# Fitting a nanobody to a DUF7716 protein from Bacteroides

How do you cover an oily patch of protein when charged groups sit right beside it? That is the problem posed by our target, a DUF7716 domain-containing protein from Bacteroides. Its largely helical site mixes aromatic and aliphatic side chains with aspartate and lysine. Burying the first kind is usually favorable, while taking water from the second has a price.

Here is the target: MKEFGTIGDLINAYKAIPCDAYIYCSKSVIETENLENGKYLVIESEEEDGYVETEDGEVPKQAYDLGMSSLVDVETFKDILSFQYKLNPKTLYKDCIKAIEYYLSNDDFLDE

And here is our starting nanobody: QWQLVESGGGLVQAGGSLRLSCTASGFTVSKVISGWYRQTAGNEREWVAAINPKGLRLYADSVKGRFTISRDNAKNTVYLQMNSLKPEDTAVYYCAAVYEDSPSDGEEDFYWGQGTPVTVSS

Folding the sequences together gives this model.
Amino acid sequence: MKEFGTIGDLINAYKAIPCDAYIYCSKSVIETENLENGKYLVIESEEEDGYVETEDGEVPKQAYDLGMSSLVDVETFKDILSFQYKLNPKTLYKDCIKAIEYYLSNDDFLDE
Amino acid sequence: QWQLVESGGGLVQAGGSLRLSCTASGFTVSKVISGWYRQTAGNEREWVAAINPKGLRLYADSVKGRFTISRDNAKNTVYLQMNSLKPEDTAVYYCAAVYEDSPSDGEEDFYWGQGTPVTVSS
Repeated sequence: MKEFGTIGDLINAYKAIPCDAYIYCSKSVIETENLENGKYLVIESEEEDGYVETEDGEVPKQAYDLGMSSLVDVETFKDILSFQYKLNPKTLYKDCIKAIEYYLSNDDFLDE
Repeated sequence: QWQLVESGGGLVQAGGSLRLSCTASGFTVSKVISGWYRQTAGNEREWVAAINPKGLRLYADSVKGRFTISRDNAKNTVYLQMNSLKPEDTAVYYCAAVYEDSPSDGEEDFYWGQGTPVTVSS
């Protein structure tokens, strides 16, 4: 598993992160709805060490022990960023954050 | 051969609404990134809204909450619902499509419609 001190470190590494993984974040990120307010943990499926129930669902023991919450799977994280960069090559760090926050806040996929 | 045919542009008063349509032929819209760009005279085209094959939707800051992109796979058509229009939304609107794995980021590999003018009067 790998720790990232900021959302910027996570964004900068997005191409290199293994797809079969999940992203966890400090509870402060969720509570303040601000990706810049915490740290991140990436746990690959093969590294998961059992699940612990929390008020917001189950998390791996490693995430629970660090007081972290579920954020998003790595495949979706990569898709959001690659999509944003494809649309606008002048994408800035703040645009990446806004794209991720938009997805997480709206939980809104194509209505079909 | 890829074709994109736009419709729905026109003249509207500020605060009004328009719905743009873009019907594709020669490819399936659900298998590409598709969306809308706009251009004012003397400026570069700017991205407005887009949808990818998985159904993820992204919007430019200037239109968030006012514009909605959608896709009808049965009609092979992409829509842009534009609400609460402002004079600064006045532009030529272009439908665009591109494969996710195209070699360039940005507009270089995009297919474009003819453009449909939108004028928002105060």

Every structure and binding outcome we will discuss is computed, and none is measured. Numbering runs sequentially along each chain, without an antibody scheme. Mutations are always in the binder, and each mutant is compared with the best design so far.

At the start, the binder's CDR2 loop lies across target F83, its CDR3 gathers around target K86, and its framework reaches target L87, K90 and K98.

## R57K+D105W

The R57K+D105W variant is predicted to lose affinity. In CDR2, R57 forms a salt bridge with target D108, which the shorter lysine does not keep. In CDR3, tryptophan cannot replace the charge pairing of D105 with target K86, and binder G106 loses its backbone hydrogen bond there too. Either site could be responsible, and we keep the starting design.

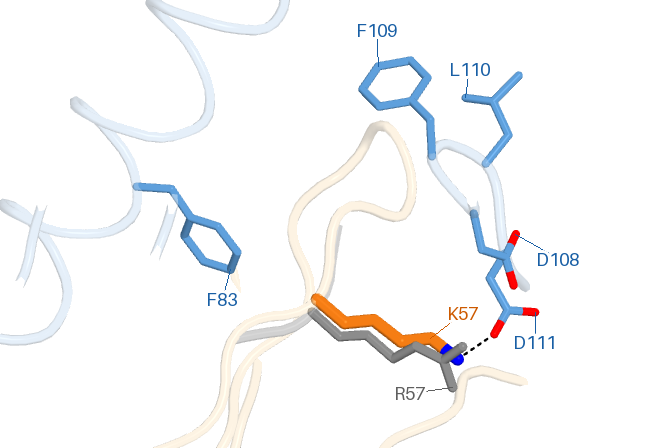
R57K near target F83, D108 and D111, with the old side chain gray, the new one orange and target residues blue. Each close-up shows one of several predicted models, with close polar atoms joined by dashes; the text follows the consensus of the predictions, so the two can differ.

## L56I+S104W+F110W

The L56I+S104W+F110W mutations boost predicted affinity. Isoleucine keeps CDR2 position 56 against target I80, F83 and Y103. In CDR3, the larger W110 rests against target K86, which phenylalanine only grazes, while position 104 loses its backbone hydrogen bond to that lysine. The salt bridges of binder R57 and D105 also go, as does the G106 bond. Better nonpolar fit may outweigh these losses. We carry all three mutations forward.

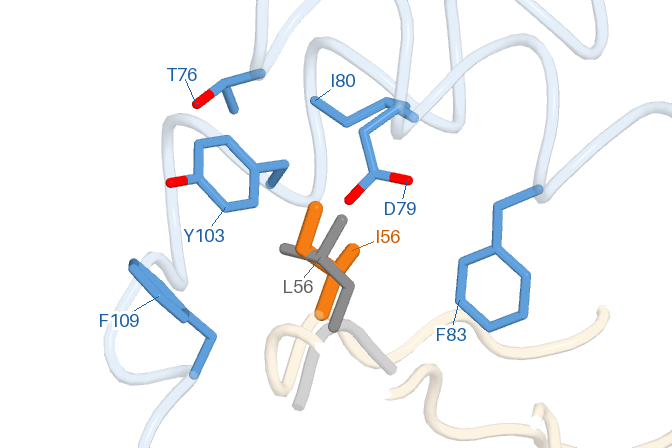
L56I among target D79, I80, F83, Y103 and F109.

## N52F+I56H

Swap in N52F+I56H and we expect a far weaker binder. In CDR2, N52 and I56 both lie against target F83, but the mutant cannot be placed reliably, so we have no new contacts to read. Bulk at 52 and polarity at 56 are both plausible causes.

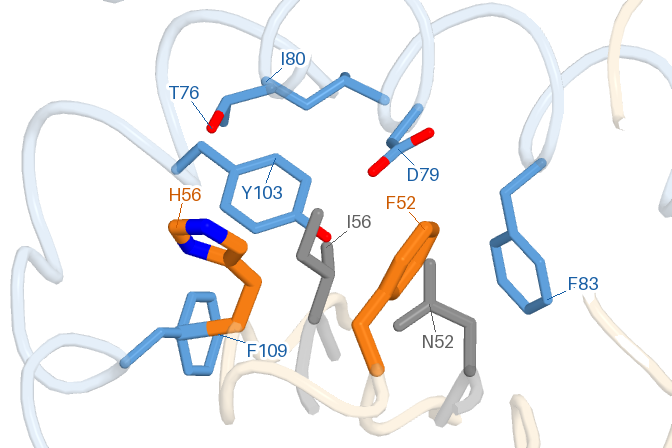
I56H and N52F beside target D79, I80, F83 and Y103.

## I51W+K54N

Relative to the best design so far, I51W+K54N strengthens the modelled association. In CDR2, K54 by now simply leans on target D79, whereas asparagine keeps that contact and adds a hydrogen bond. Position 51 only brushes target F83 before and after. The new bond is the visible explanation, though the mutations are not tested separately. Both stay, and in this design binder N52 also hydrogen-bonds to target D79.

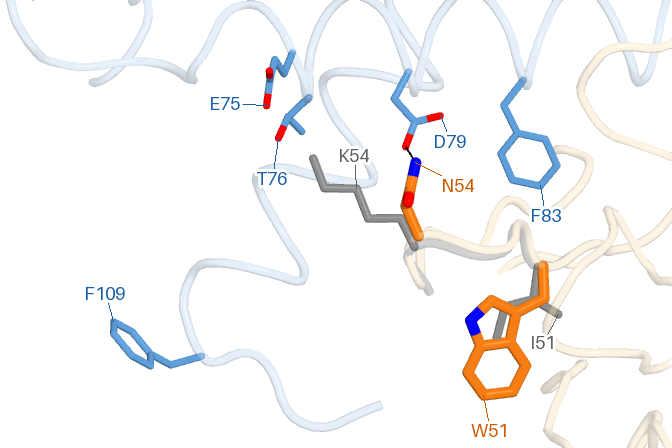
K54N and I51W with target E75, D79 and F83.

## N52T+I56K

The N52T+I56K variant loses a great deal of predicted affinity, and its position on the target becomes uncertain. Threonine may not reach target D79 as asparagine does, and lysine brings a charge to the nonpolar surface of target I80, F83 and Y103.

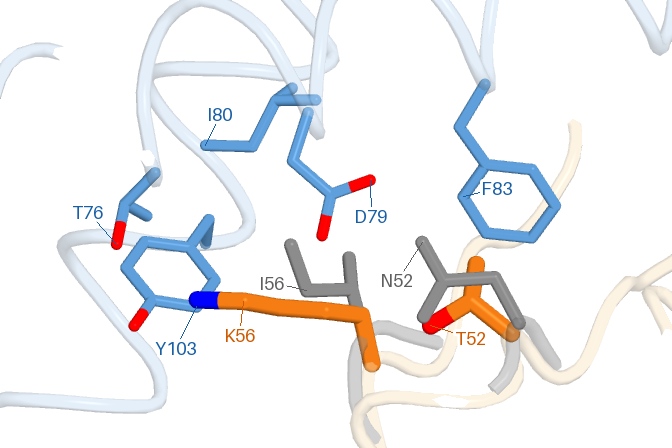
I56K and N52T, overlaid on the earlier design's pose, near target D79, I80, F83 and Y103.

## N52S+L58F

The N52S+L58F mutations severely compromise computed affinity. No dependable arrangement of the complex emerges. In CDR2, L58 normally nestles among target F83, Q84, L87 and A99, where a rigid ring may not fit, and serine may be too short for the bond from position 52 to target D79.

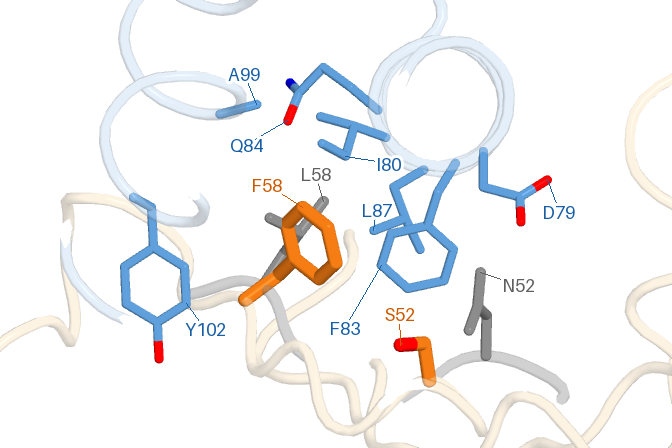
L58F and N52S with target D79, F83, Q84, L87 and A99.

## N52S+Y99D

Swap in N52S+Y99D and the binder ends up weaker in the prediction. S52 still touches target F83 but lacks the hydrogen bond to target D79. CDR3 position 99 hardly meets target K86 in either form, so the lost bond is the likelier cause. The drop is smaller than with N52S+L58F, suggesting that phenylalanine at 58 does harm of its own.

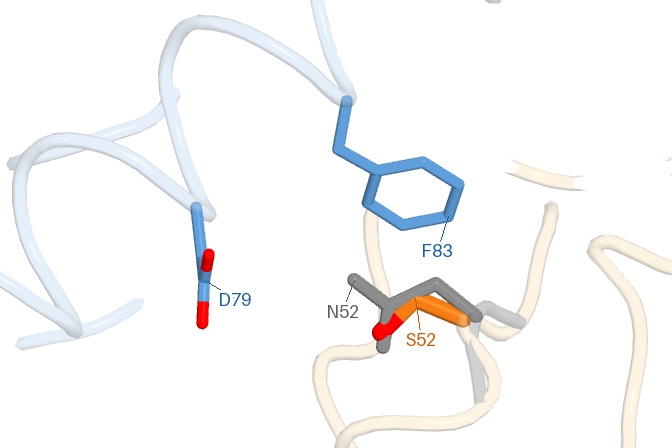
N52S beside target D79 and F83.

## N52D+L58I+D105E

Against the best design so far, N52D+L58I+D105E greatly weakens the predicted association. Without a trustworthy placement, we can only reason from the old contacts. Aspartate at 52 would face target D79 with a like charge and no amide donor, and isoleucine changes the shape of the well-surrounded position 58. D105 is by now peripheral, making its mutation a less obvious suspect.

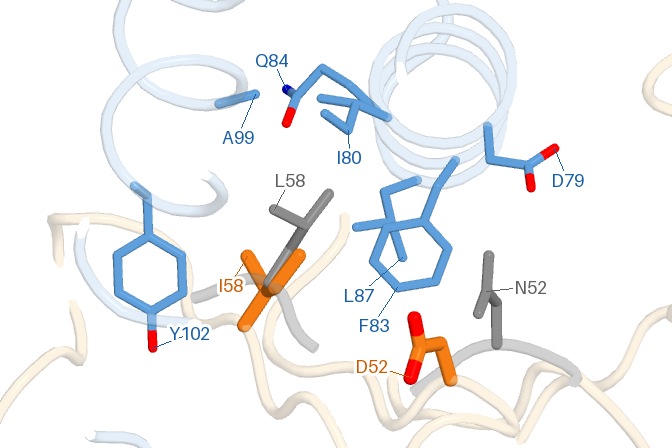
L58I and N52D near target D79, F83, Q84 and L87.

## R57H+W104Y

The R57H+W104Y variant gains predicted affinity. R57, without its original salt bridge, merely skims the target, whereas histidine lies against target Y102 and hydrogen-bonds to it. At 104, the backbone bond to target K86 has already returned and persists with tyrosine. That points toward histidine without isolating it, and we carry both mutations forward.

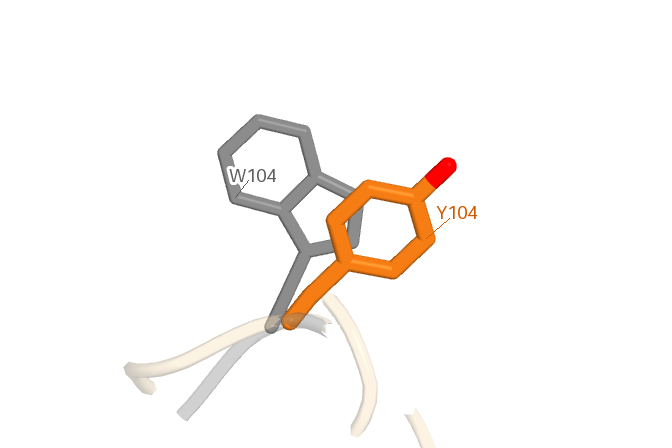
W104Y, with no target residue near enough to be drawn.

## W51F+S102N

The W51F+S102N mutations leave predicted affinity about the same. Either ring at 51 only grazes target F83. In CDR3, N102 gives up the backbone hydrogen bond that S102 makes to target K86, so that bond may be dispensable, or its loss offset. We keep W51 and S102.

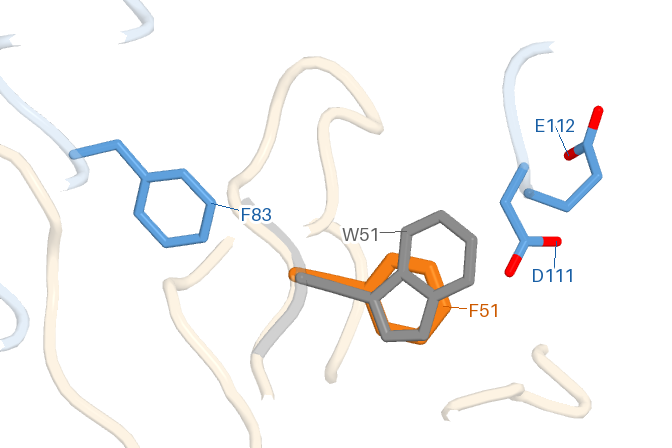
W51F with target F83, D111 and E112.

## N52V+Y59W

Put in N52V+Y59W and the computed result is a much weaker binder, with no clear way of sitting on the target. Valine's side chain cannot hydrogen-bond to target D79, and tryptophan may disturb the fit of CDR2 position 59 against target Y102.

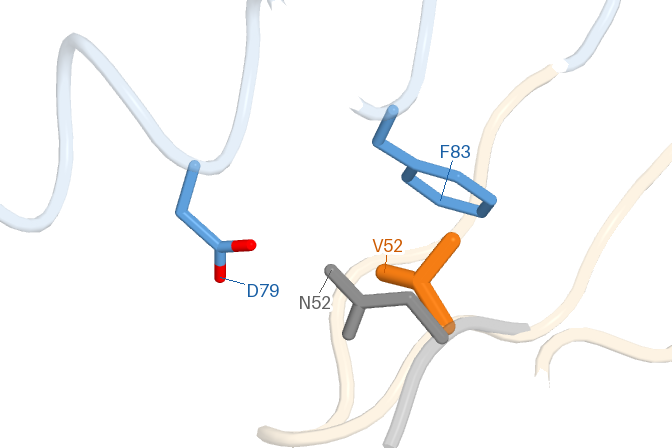
N52V, overlaid on the earlier design's pose, beside target D79 and F83.

## I56L+H57K+W110F

Relative to the best design so far, I56L+H57K+W110F sharply weakens the modelled association. Lysine loses histidine's hydrogen bond and close fit to target Y102. L56 still covers the nonpolar patch, F110 still meets target K86, and binder D105 even regains its salt bridge to that lysine. Notice that a recovered salt bridge does not guarantee a better design.

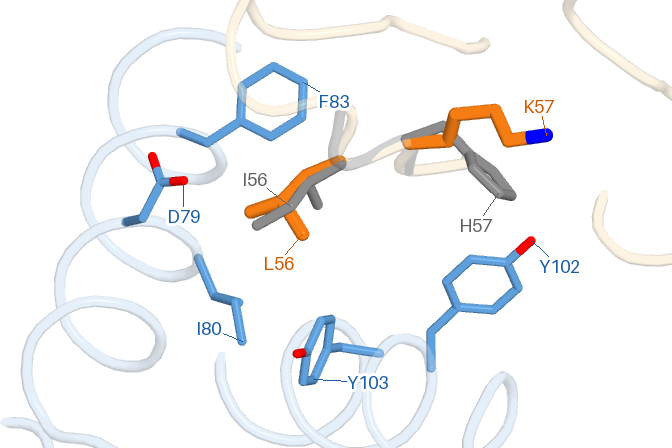
I56L and H57K with target I80, F83, Y102 and Y103.

## N52R+V98E+Y104M

The N52R+V98E+Y104M variant is expected to lose much of its affinity. You might expect arginine to pair with target D79, and glutamate, replacing CDR3 V98, with target K86. Yet no convincing complex forms, perhaps because long charged side chains do not fit where compact ones sit. Y104 bonds through its backbone, which methionine could in principle do too.

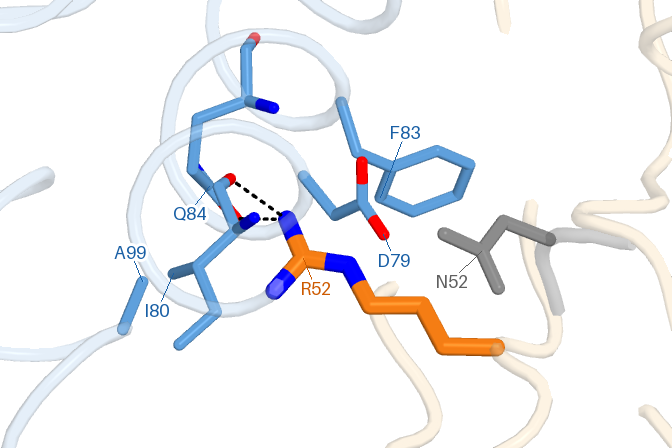
N52R near target D79, I80, F83 and Q84.

## I56L+H57R

The I56L+H57R mutations compromise predicted affinity. Both restore starting residues. Leucine keeps the neighbors of I56 and adds target I80, while arginine leaves target Y102 for target F109. Again the loss accompanies a broken contact with Y102, though leucine is present both times and may share the blame.

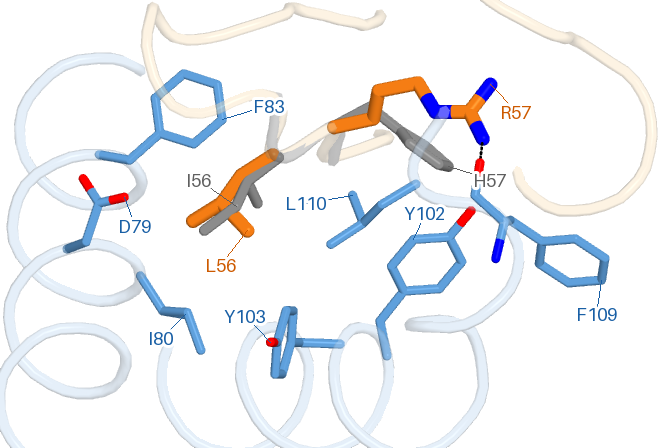
I56L and H57R among target I80, F83, Y102 and F109.

## N52F+H57L+Y59V

Swap in N52F+H57L+Y59V and the binder is predicted to end up far weaker. Its placement is unresolved, but the chemistry is suggestive. The mutations remove the side chains at 52 and 57 that hydrogen-bond to target D79 and Y102, along with the ring at 59 that flanks Y102.

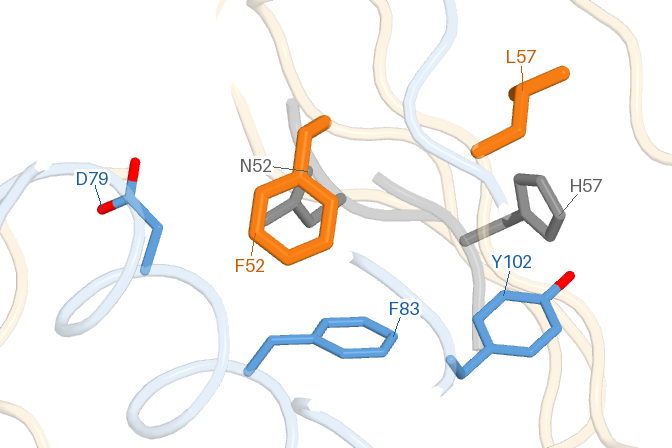
N52F and H57L with target D79, F83 and Y102.

## I56L+L58R+W110A

Compared with the best design so far, I56L+L58R+W110A greatly weakens the computed association. L56 stays on its patch, and R58 gains a hydrogen bond to target Q84. However, binder H57 lets go of target Y102, and binder A50 of target L87, perhaps displaced by the long arginine. Alanine at 110 also gives up the contact with target K86.

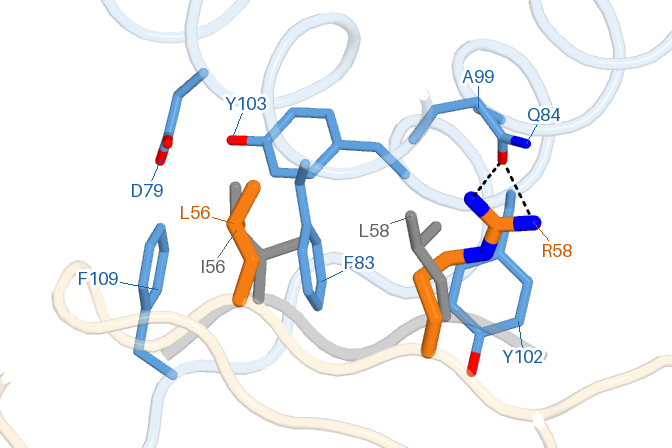
L58R and I56L near target F83, Q84, Y102 and Y103.

## I33V+W51Y+E100W

The I33V+W51Y+E100W variant loses affinity in the prediction. In CDR3, tryptophan removes a negative charge near target D79 and spreads over target D79, S82, F83 and K86, while binder G106 regains a backbone bond to K86. Position 51 stays marginal. In CDR1, the shorter V33 keeps target F83 but loses K86. That may matter, but the contacts do not readily explain this result.

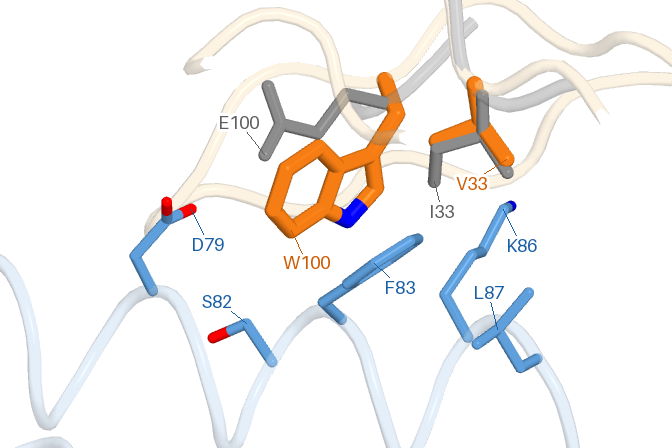
E100W and I33V with target D79, S82, F83 and K86.

## I56M+S102W

The I56M+S102W mutations reduce modelled affinity. Flexible methionine trades target Y103 for target I80 and F109, and W102 meets target S82 but loses its backbone bond to target K86. That bond also disappears in W51F+S102N at little apparent cost, so methionine's fit or tryptophan's bulk seems the likelier cause.

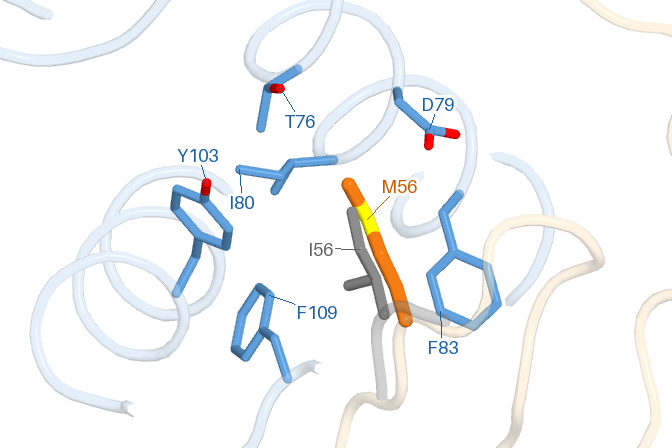
I56M among target I80, F83, Y103 and F109.

## What this target wants from a binder

The best design overall carries I51W+K54N+L56I+R57H+S104Y+F110W. It is predicted to bind far better than the start, with a confidently modelled interface.

Here is its sequence: QWQLVESGGGLVQAGGSLRLSCTASGFTVSKVISGWYRQTAGNEREWVAAWNPNGIHLYADSVKGRFTISRDNAKNTVYLQMNSLKPEDTAVYYCAAVYEDSPYDGEEDWYWGQGTPVTVSS

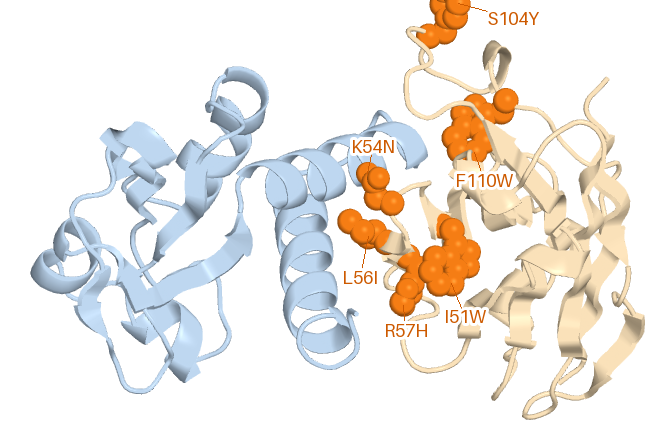
The whole final complex, with the target pale blue, the binder pale orange and side chains that differ from the start as orange spheres.

The predictions favor a closely fitted CDR2. Aliphatic I56 and L58 cover the surface around target F83, the small neutral amides N52 and N54 hydrogen-bond to target D79, and the rings of H57 and Y59 meet target Y102, with histidine adding a hydrogen bond.

Around that center, nonpolar binder I33, V98 and W110 lie against target K86. Framework Y37 and W47 hold target L87, while binder E44 and D61 pair with target K90 and K98, although these framework positions are never varied.

The predictions argue against replacing N52, putting charge at 56 or 58, enlarging 58, or giving up target Y102. Because the mutations come in groups, each preference remains an inference. Together they favor matching shape over the oily patch and placing compact hydrogen-bonding groups along its edge.